The antibody Fv covered a patch of loops and short helices on its target, a 3-keto-disaccharide hydrolase domain-containing protein from Bacteroidota. On this surface, nonpolar side chains lay beside charged ones.

Target sequence: MLRYVMLTLSGIIGFAHICAAQELQAVNRTVSGDAVIHLNEAPGAGIAWIKNKQFANGTIEFDVKGKNVLQQSFVGIAFHGVNDSTYDAIYFRPFNFQVPEAGRRSHAVQYISLPANDWPFLREQYPGKYEHEVNPSTDPNKWFHVKIVVTDTEATAYLNGDRCLTVTLLSKQKNGMIGYWVGNNSGGDWKNLTIN

Starting Fv: VH: QVQLQQSGPRLVRPSQTLSLTCAISGDSVSTNAAAWNWIRQSPSRGLEWLGYTYYTGAWENDYAVSVKSRITVNPDTSRNQFTLQLNSVTPEDTALYYCARTVTTDGAFYWGQGTLVTVSS VL: QSALTQPASVSGSPGQSITISCTGTSSNIGGTNFVSWYQQHPDKAPKVLLYYVSKRPSGVSSRFSGSKSGNTASLTISGLQAEDQADYHCSSLAKGRGWVFGGGTKLTVL

Computed backbone of the complex, before any changes:
């Protein structure tokens, strides 16, 4: 969990709070910002792991912004990470939020569990199970709020309060690293991350 | 500029399969930015969307309910084209057939030249 | 049995403005902005005039404008010209993963 650490000191004036910046370990990306975390665009997937943070079960919440540019806005969160190639992720494709093709809209939010369960395999073998449409009123160029509830067996994603995806977790690991995730040729912006 | 060029037979016998081809130039049939449609036009029915195919990392199709049991729309990536197959045709299938590209962000149809197909004995 | 209702014909004189209506339901026109208009001259393929209710492709005259209110889309042609004489078709995305068209309107320029 990375948020400002509120330090309230009795009798001390002028210290509203002390906020610790997230310490992040970048994978295939340049990471910048503090209140708003930014990952740049690059080929291949990218991750900013939160240093010294392990996640098992609970609720992940954040605001995220991508863009409505075809195939250049895969944005989300990676969790239960063992290493840079073995993790679960839930991510969004904003460029699919409001398109006319129903099949493309159905690919708006995605779960993966790498290395074995990437989106091409899941889509072919388990059509409709690990991806879903989001509320089609969602503006792909604006911030949207994500909540992900993770249990021992399932993850459920909400976009702006609307349930959009429920999946059975496919990885064997029940805990691990957590971080900001982007797909091929994608960057993004995140703020207000909480992990409870 | 993307262009669509249609080909195929103009006379088909009842109960046979109607097959038409639409060749694409100026873009790839496997682009994520488009969908590839068949639409027909007759005096009695006007314009009627039949179905489409499109690529999302896998090939997907949707078809109009009125023809769903008889229609197949297939891509051909090696020739950069897509096809219509309509099985078990009757004289009611006589129409001017268009292929059309939909640009995903627009939702508009950009039409080929049309092929008049007559179904008669 | 067109899913969208258009008048069968309209007429106008050069220089006038005319409006063609396209009425559907909440499952099509009323529920989407993927609404388009096509002009079709005799023996020609349809040509897009407007998409996404009111947007014009490059090369389409600003005399063509579009709007939508409730379940009805409208095409307005201002400054009517002889070459505007043609058939006009509306289309809409429809709930249930398909496209639907109006029955078409023949515009006569007198």
């Amino acid at each position: 969990m990375l948020r400002y650490v509120m330090l309230t000191l009795s009798g001390i004036i002028g210290f509203a709070h002390i906020c610790a910046a997230q310490e992040l370990q970048a994978v295939n990306r340049t990471v910048s910002g503090d209140a708003v975390i930014h990952l740049n665009e690059a080929p291949g997937a990218g991750i900013a792991w939160i240093k010294n943070k392990q996640f098992a079960n609970g609720t992940i919440e954040f605001d995220v912004k991508g863009k409505n540019v075809l195939q250049q806005s895969f944005v989300g969160i990676a969790f239960h990470g063992v290493n840079d190639s073995t993790y679960d992720a839930i991510y969004f494709r904003p460029f699919n939020f409001q398109v006319p093709e129903a099949g493309r809209r159905s690919h708006a939010v995605q779960y993966i569990s790498l290395p074995a369960n990437d989106w091409p395999f899941l889509r072919e073998q388990y059509p409709g199970k690990y991806e879903h449409e989001v509320n089609p009123s969602t503006d792909p160029n604006k911030w949207f709020h994500v909540k992900i509830v993770v249990t021992d067996t399932e993850a459920t994603a909400y976009l702006n309060g609307d349930r959009c995806l429920t999946v059975t977790l496919l990885s064997k690991q029940k805990n691990g690293m957590i971080g900001y995730w982007v797909g091929n040729n994608s960057g993004g912006d995140w703020k207000n991350l909480t992990i409870n | 500029q993307v262009q669509l060029q249609q080909s195929g037979p103009r006379l088909v016998r009842p109960s046979q399969t109607l097959s038409l081809t639409c060749a694409i130039s100026g873009d790839s049939v496997s682009t994520n930015a488009a969908a590839w449609n068949w639409i027909r036009q007759s005096p009695s029915r006007g314009l009627e969307w039949l179905g489409y195919t499109y690529y999302t990392g896998a090939w997907e199709n949707d078809y109009a309910v009125s023809v769903k049991s008889r229609i197949t729309v297939n891509p051909d990536t090696s020739r950069n084209q897509f096809t219509l197959q309509l099985n078990s045709v009757t004289p009611e299938d006589t129409a001017l057939y268009y292929c059309a590209r939909t640009v995903t962000t627009d939702g508009a149809f950009y039409w080929g030249q049309g092929t008049l197909v007559t179904v008669s004995s | 049995q067109s899913a969208l209702t258009q008048p069968a014909s309209v007429s106008g004189s050069p220089g006038q403005s005319i409006t063609i209506s396209c009425t559907g339901t909440s499952s099509n026109i009323g529920g989407t902005n993927f609404v388009s208009w096509y002009q079709q001259h005799p023996d020609k393929a349809p040509k897009v005039l407007l998409y996404y209710v009111s947007k014009r492709p490059s090369g389409v005259s600003s005399r063509f404008s579009g709007s939508k209110s409730g379940n009805t889309a409208s095409l307005t042609i201002s400054g009517l010209q002889a070459e505007d004489q043609a058939d006009y078709h509306c289309s809409s995305l429809a709930k249930g993963r398909g496209w639907v068209f109006g029955g078409g309107t023949k515009l006569t320029v007198l």

Numbering is sequential along each chain. Binder residues are marked VH or VL, and unmarked residues belong to the target. All structures and changes in binding came from computation, not measurement.

At the start, VL Phe34, VL Leu93 and VL Trp99 gathered around the target's Pro100. The VH loops engaged Glu101 and Arg104 and reached outward to Gln71, His107 and Arg123.

## Mutant 1

The variant with VH Y54F, VH G57Y, VL F34H and VL Y52F was predicted to bind more avidly than the starting design. VH Tyr57 laid a ring against Trp119 and Pro120, where glycine had offered almost nothing. VL His34 gave up Val99 but kept Pro100 and hydrogen-bonded to the Gln98 backbone, while VL Phe52 grazed Gln98.

VH Phe54 kept its packing without the hydroxyl that had bonded to Gly103. VH Thr56 moved from His107 and Arg123 to Arg104, and VH Asn32 stopped packing against Gln71. The new aromatic surface plausibly helped, although no swap was isolated. All four were carried forward as the running best.

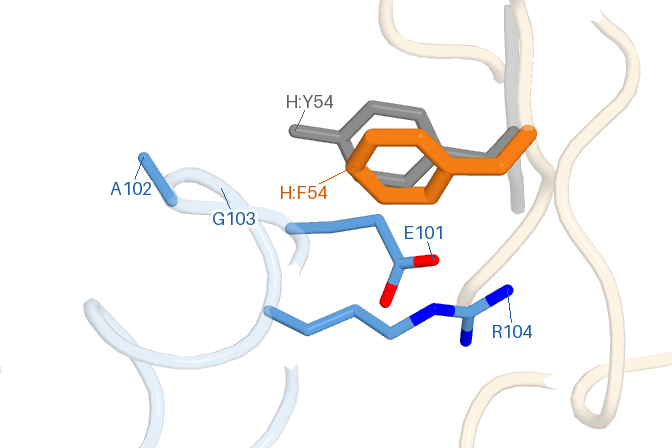
VH Y54F beside target Glu101, Gly103 and Arg104, with the old side chain gray, the new one orange and target residues blue. The close-ups each come from a single predicted structure, whose polar contacts are dashed; a bond that most other predictions lack is treated as absent in the text.

## Mutant 2

Under VH N32I, A58K and D106Q, predicted binding was better. VH Ile32 traded a hydrogen bond to Gln71 for packing against Leu70 and Gln71, and kept its backbone bond to Arg104. A nonpolar side chain probably suited the neighboring leucine. VH positions 58 and 106 stayed clear of the target, while VH Tyr57 shifted from Pro120 to Arg123. This mutant became the running best.

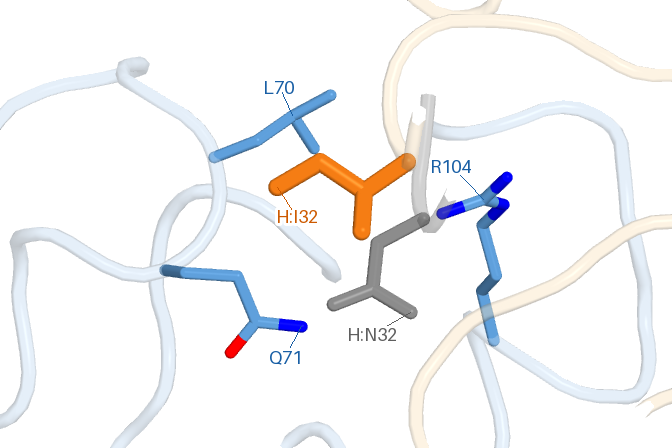
VH N32I with target Leu70, Gln71 and Arg104.

## Mutant 3

With VH A35G and T102R, the complex was expected to form far less readily. VH Ala35 had rested against Glu101, and VH Thr102 had brushed Pro100 and Glu101. No reliable binding geometry emerged, so lost methyl packing or crowding by arginine remained conjectures. Neither swap was kept.

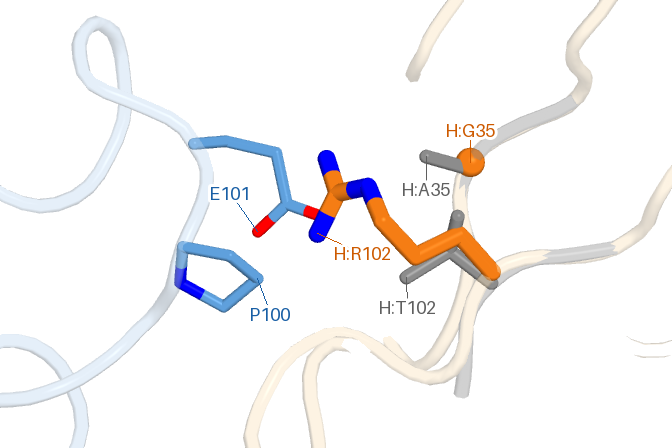
VH T102R and A35G laid onto the earlier design's pose, near target Pro100 and Glu101.

## Mutant 4

Had VH I32N, A33V and Y57F been adopted, the target would have been held more weakly, according to the prediction. VH Asn32 retained Leu70 but lacked isoleucine's contact with Gln71. VH Phe57 kept Trp119 and exchanged Arg123 for Gln71. VH Val33 met Leu70 more fully than alanine had, apparently too little to compensate.

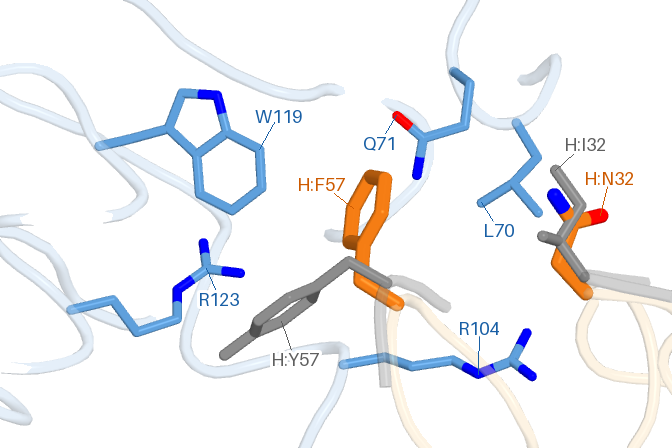
VH I32N and Y57F with target Leu70, Gln71, Arg104, Trp119 and Arg123.

## Mutant 5

The variant with VH F54D, VH T56E and VL L93Q was predicted to bind less avidly than the running best. VH Asp54 formed a salt bridge with Arg104 in place of the ring's packing across Glu101, Gly103 and Arg104. VH Glu56 still lay against Arg104, and VL Gln93 added hydrogen bonds to Arg105 and the Pro100 backbone. Polar groups must shed water to pair up, which may explain why the new bonds did not repay the lost ring.

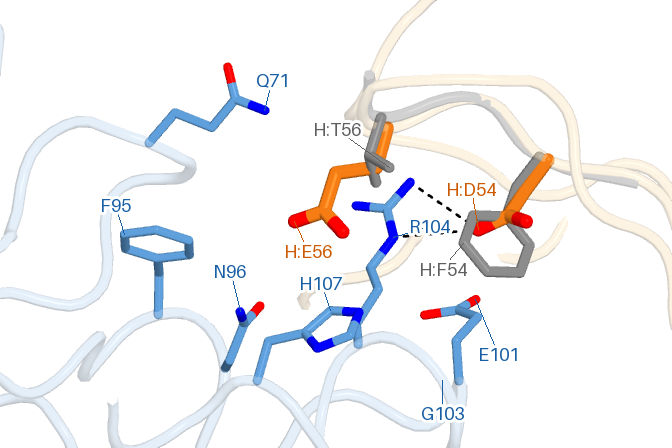
VH F54D and T56E among target residues including Glu101, Gly103, Arg104 and His107.

## Mutant 6

Under VL H34W and L93W, computed binding was far worse. Both original side chains had touched Pro100, and the histidine had also bonded to the Gln98 backbone. The mutant could not be placed with confidence. Two more tryptophans may have been too bulky for the space around the proline.

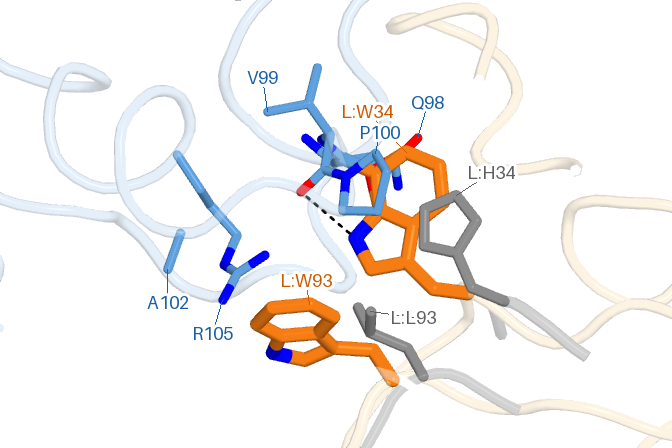
VL H34W and L93W with target Gln98, Val99, Pro100 and Arg105.

## Mutant 7

With VH I32N and F54V, the complex was expected to form much less readily. VH Asn32 preserved the backbone bond to Arg104 but lost Leu70 and Gln71. VH Val54 only skimmed Glu101 and Arg104, presumably being too short to cover the surface that the ring had spanned. Packing thus thinned in two places at once.

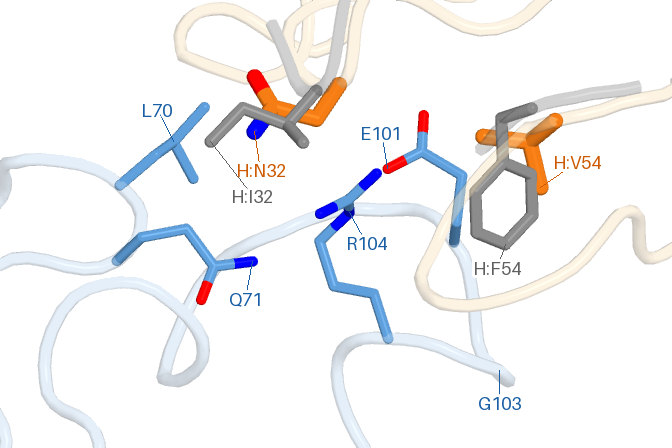
VH I32N and F54V with target Leu70, Gln71, Glu101, Gly103 and Arg104.

## Mutant 8

Had VH F54Y, VH T104H and VL H34W been adopted, the modelled hold on the target would have been far weaker. VH Thr104 had nestled against Val99 and Arg104 and hydrogen-bonded to Glu101, whereas histidine touched Leu70 instead. VL Trp34 covered Gln98 through Pro100 but lacked the backbone bond. VH Tyr54 regained its bond to Gly103 with packing intact, so the other two swaps seemed the likelier causes.

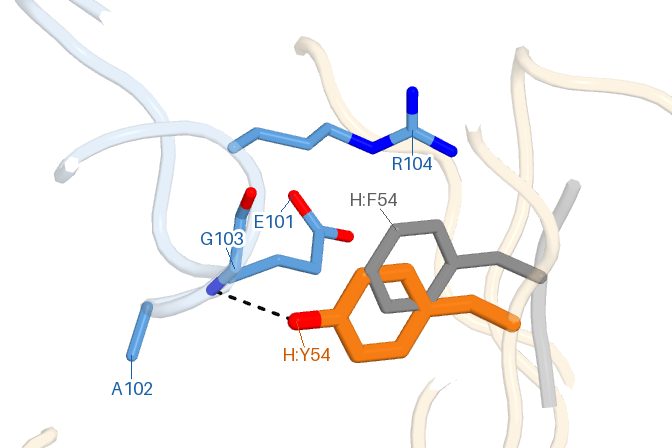
VH F54Y beside target Glu101, Ala102, Gly103 and Arg104.

## Mutant 9

The variant with VH I32W, VH T104I and VL H34D was predicted to bind far less avidly than the running best. It yielded no trustworthy structure from which to read new contacts. On chemical grounds, VH Ile104 could not reproduce threonine's bond to Glu101, VL Asp34 put a charge where a ring had met Pro100, and VH Trp32 may have crowded Leu70 and Gln71.

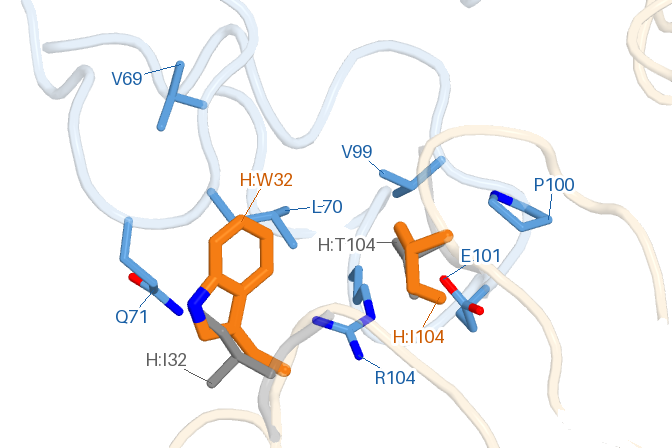
VH I32W and T104I laid onto the earlier design's pose, near target Leu70, Gln71, Val99, Glu101 and Arg104.

## Mutant 10

Under VH A35G and VL F52R, predicted binding was much worse. VL Arg52 turned a glancing contact with Gln98 into a hydrogen bond, but VH Gly35 no longer reached Glu101, and VH Phe54 lost Gly103. Both mutants containing VH A35G had now fared very poorly, suggesting that the alanine supplied useful packing or backbone stiffness, though it was never changed alone.

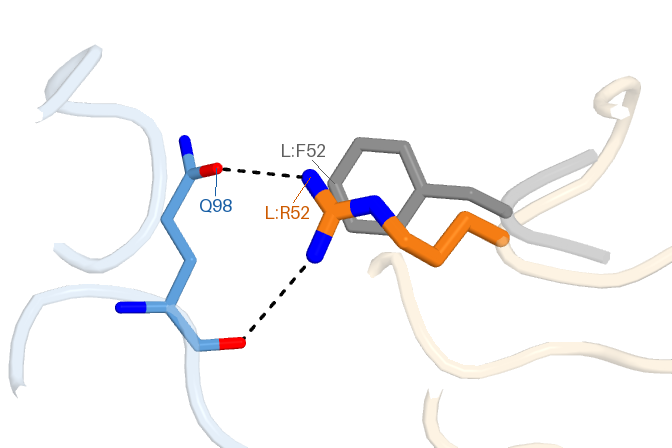
VL F52R beside target Gln98.

## Mutant 11

With VH I32N, F54V, W59F and T104I, the complex was expected to form far less readily. The packing losses of mutant 7 recurred, and VH position 59 made no lasting contact before or after. VH Ile104 still met Val99 and Arg104 but had no hydroxyl for Glu101. Because the first two swaps had already produced a large drop together, the cost of that missing bond could not be judged.

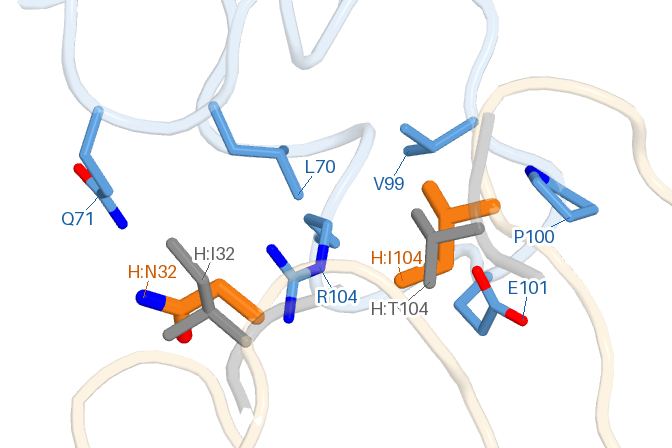
VH T104I and I32N with target Leu70, Gln71, Val99, Glu101 and Arg104.

## Mutant 12

Had VH I32E and T104E been adopted, the target would have been held more weakly in the model. VH Glu32 kept Leu70 and the backbone bond to Arg104, and hydrogen-bonded to Gln71. VH Glu104 retained only Val99, and VH Thr56 also slipped off Arg104. Replacing a hydrogen-bond donor with an acid probably set up repulsion with Glu101.

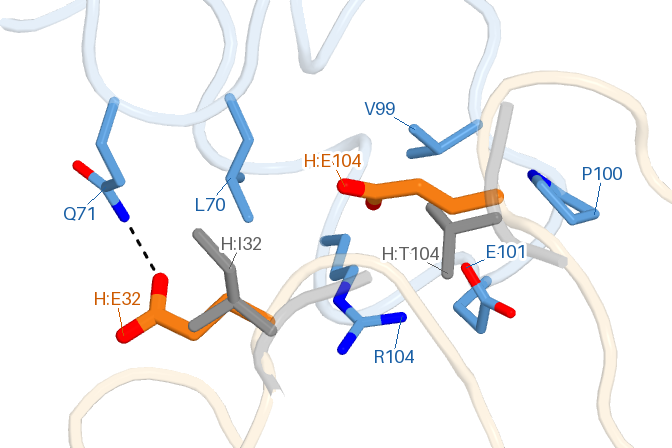
VH T104E and I32E with target Leu70, Gln71, Val99, Glu101 and Arg104.

## Mutant 13

The VH A33L and T104W variant was predicted to bind much less avidly than the running best. VH Ala33 had scarcely reached Leu70, whereas VH Thr104 had sat centrally among Val99, Glu101 and Arg104. Tryptophan was plausibly too large there, but the bound arrangement was too uncertain to show it.

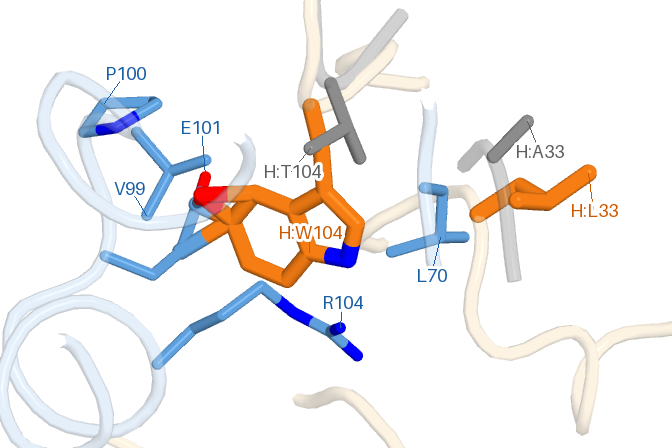
VH T104W and A33L laid onto the earlier design's pose, near target Leu70, Val99, Glu101 and Arg104.

## Mutant 14

Under VH A33K and T102N, computed binding was better. VH Lys33 rested against Leu70, probably through the nonpolar stem of its side chain. VH Asn102 only brushed Pro100, but nearby VH Thr104 gained packing against Leu70 and Glu101. A closer fit around that threonine may have outweighed the loss of the backbone bond from VH Ala34 to Arg104. Both swaps entered the running best.

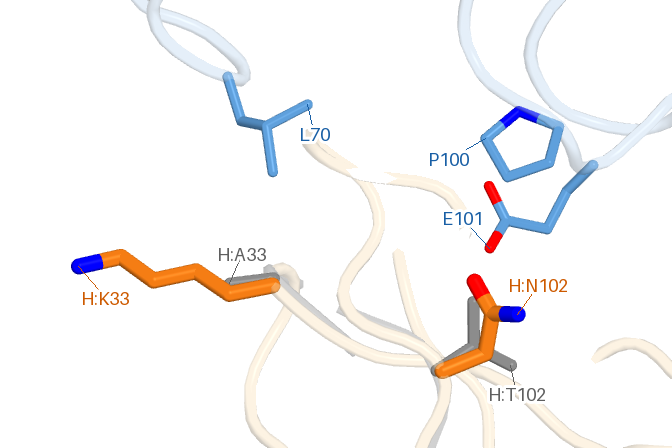
VH T102N and A33K with target Leu70, Pro100 and Glu101.

## Mutant 15

With VH I32Y and VL H34D, the complex was expected to form far less readily. The swaps removed the side chains that had met Leu70 and Gln71 on one side and Gln98 and Pro100 on the other, and no dependable model showed what replaced those contacts. As in mutant 9, a large aromatic at VH 32 accompanied an acid at VL 34, so either or both could have been responsible.

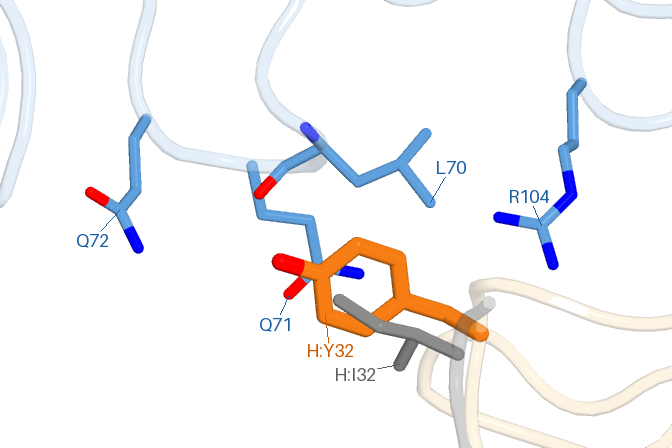
VH I32Y laid onto the earlier design's pose, near target Leu70, Gln71, Gln72 and Arg104.

## Mutant 16

Had VH F54L, VH Y55W and VL F52Y been adopted, the predicted hold on the target would have been weaker. VH Leu54 kept Glu101 and Arg104 but missed Gly103. VH Trp55 made a backbone bond to Arg104 and VL Tyr52 bonded to Gln98, both replacing faint contacts, while VH Ala34 and VH Thr56 recovered their starting interactions. However, VH Ile32 and VH Thr104 left Leu70, and VH Tyr57 left Arg123. Added hydrogen bonds again seemed a poor exchange for packing.

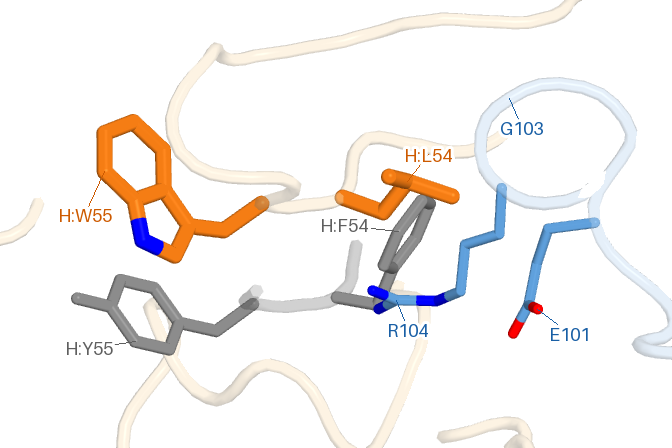
VH F54L and Y55W with target Glu101, Gly103 and Arg104.

## The resulting interface

The best design overall was mutant 14, which was predicted to bind far better than the start. It carried VH N32I, A33K, Y54F, G57Y, A58K, T102N and D106Q, together with VL F34H and Y52F.

Final Fv: VH: QVQLQQSGPRLVRPSQTLSLTCAISGDSVSTIKAAWNWIRQSPSRGLEWLGYTFYTYKWENDYAVSVKSRITVNPDTSRNQFTLQLNSVTPEDTALYYCARNVTTQGAFYWGQGTLVTVSS VL: QSALTQPASVSGSPGQSITISCTGTSSNIGGTNHVSWYQQHPDKAPKVLLYFVSKRPSGVSSRFSGSKSGNTASLTISGLQAEDQADYHCSSLAKGRGWVFGGGTKLTVL

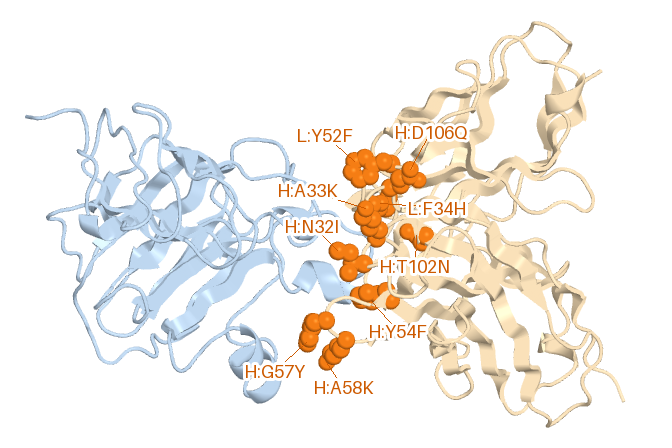
The whole final complex, with the target pale blue, the binder pale orange and side chains that differ from the start as orange spheres.

The predictions favored close packing along the target from Gln98 to Arg104. At VH 54 they preferred an aromatic ring spanning Glu101, Gly103 and Arg104, and at VH 104 a small threonine that could both pack and hydrogen-bond to Glu101. VH Ala35 and VH Tyr52 supported that same glutamate. VL His34, VL Leu93 and VL Trp99 enclosed Pro100, with the histidine also bonding to the Gln98 backbone. At the edges, the favored design set VH Ile32 and the long VH Lys33 against Leu70, and aromatic VH Tyr57 against Trp119 and Arg123.

The predictions disfavored mutants with a nonaromatic residue at VH 54, a larger or acidic one at VH 104, glycine at VH 35, a bulky aromatic at VH 32, or tryptophan or aspartate at VL 34. Since swaps always came in groups, each preference remained an inference. Across the series, new polar bonds generally did not rescue predicted binding when packing was given up.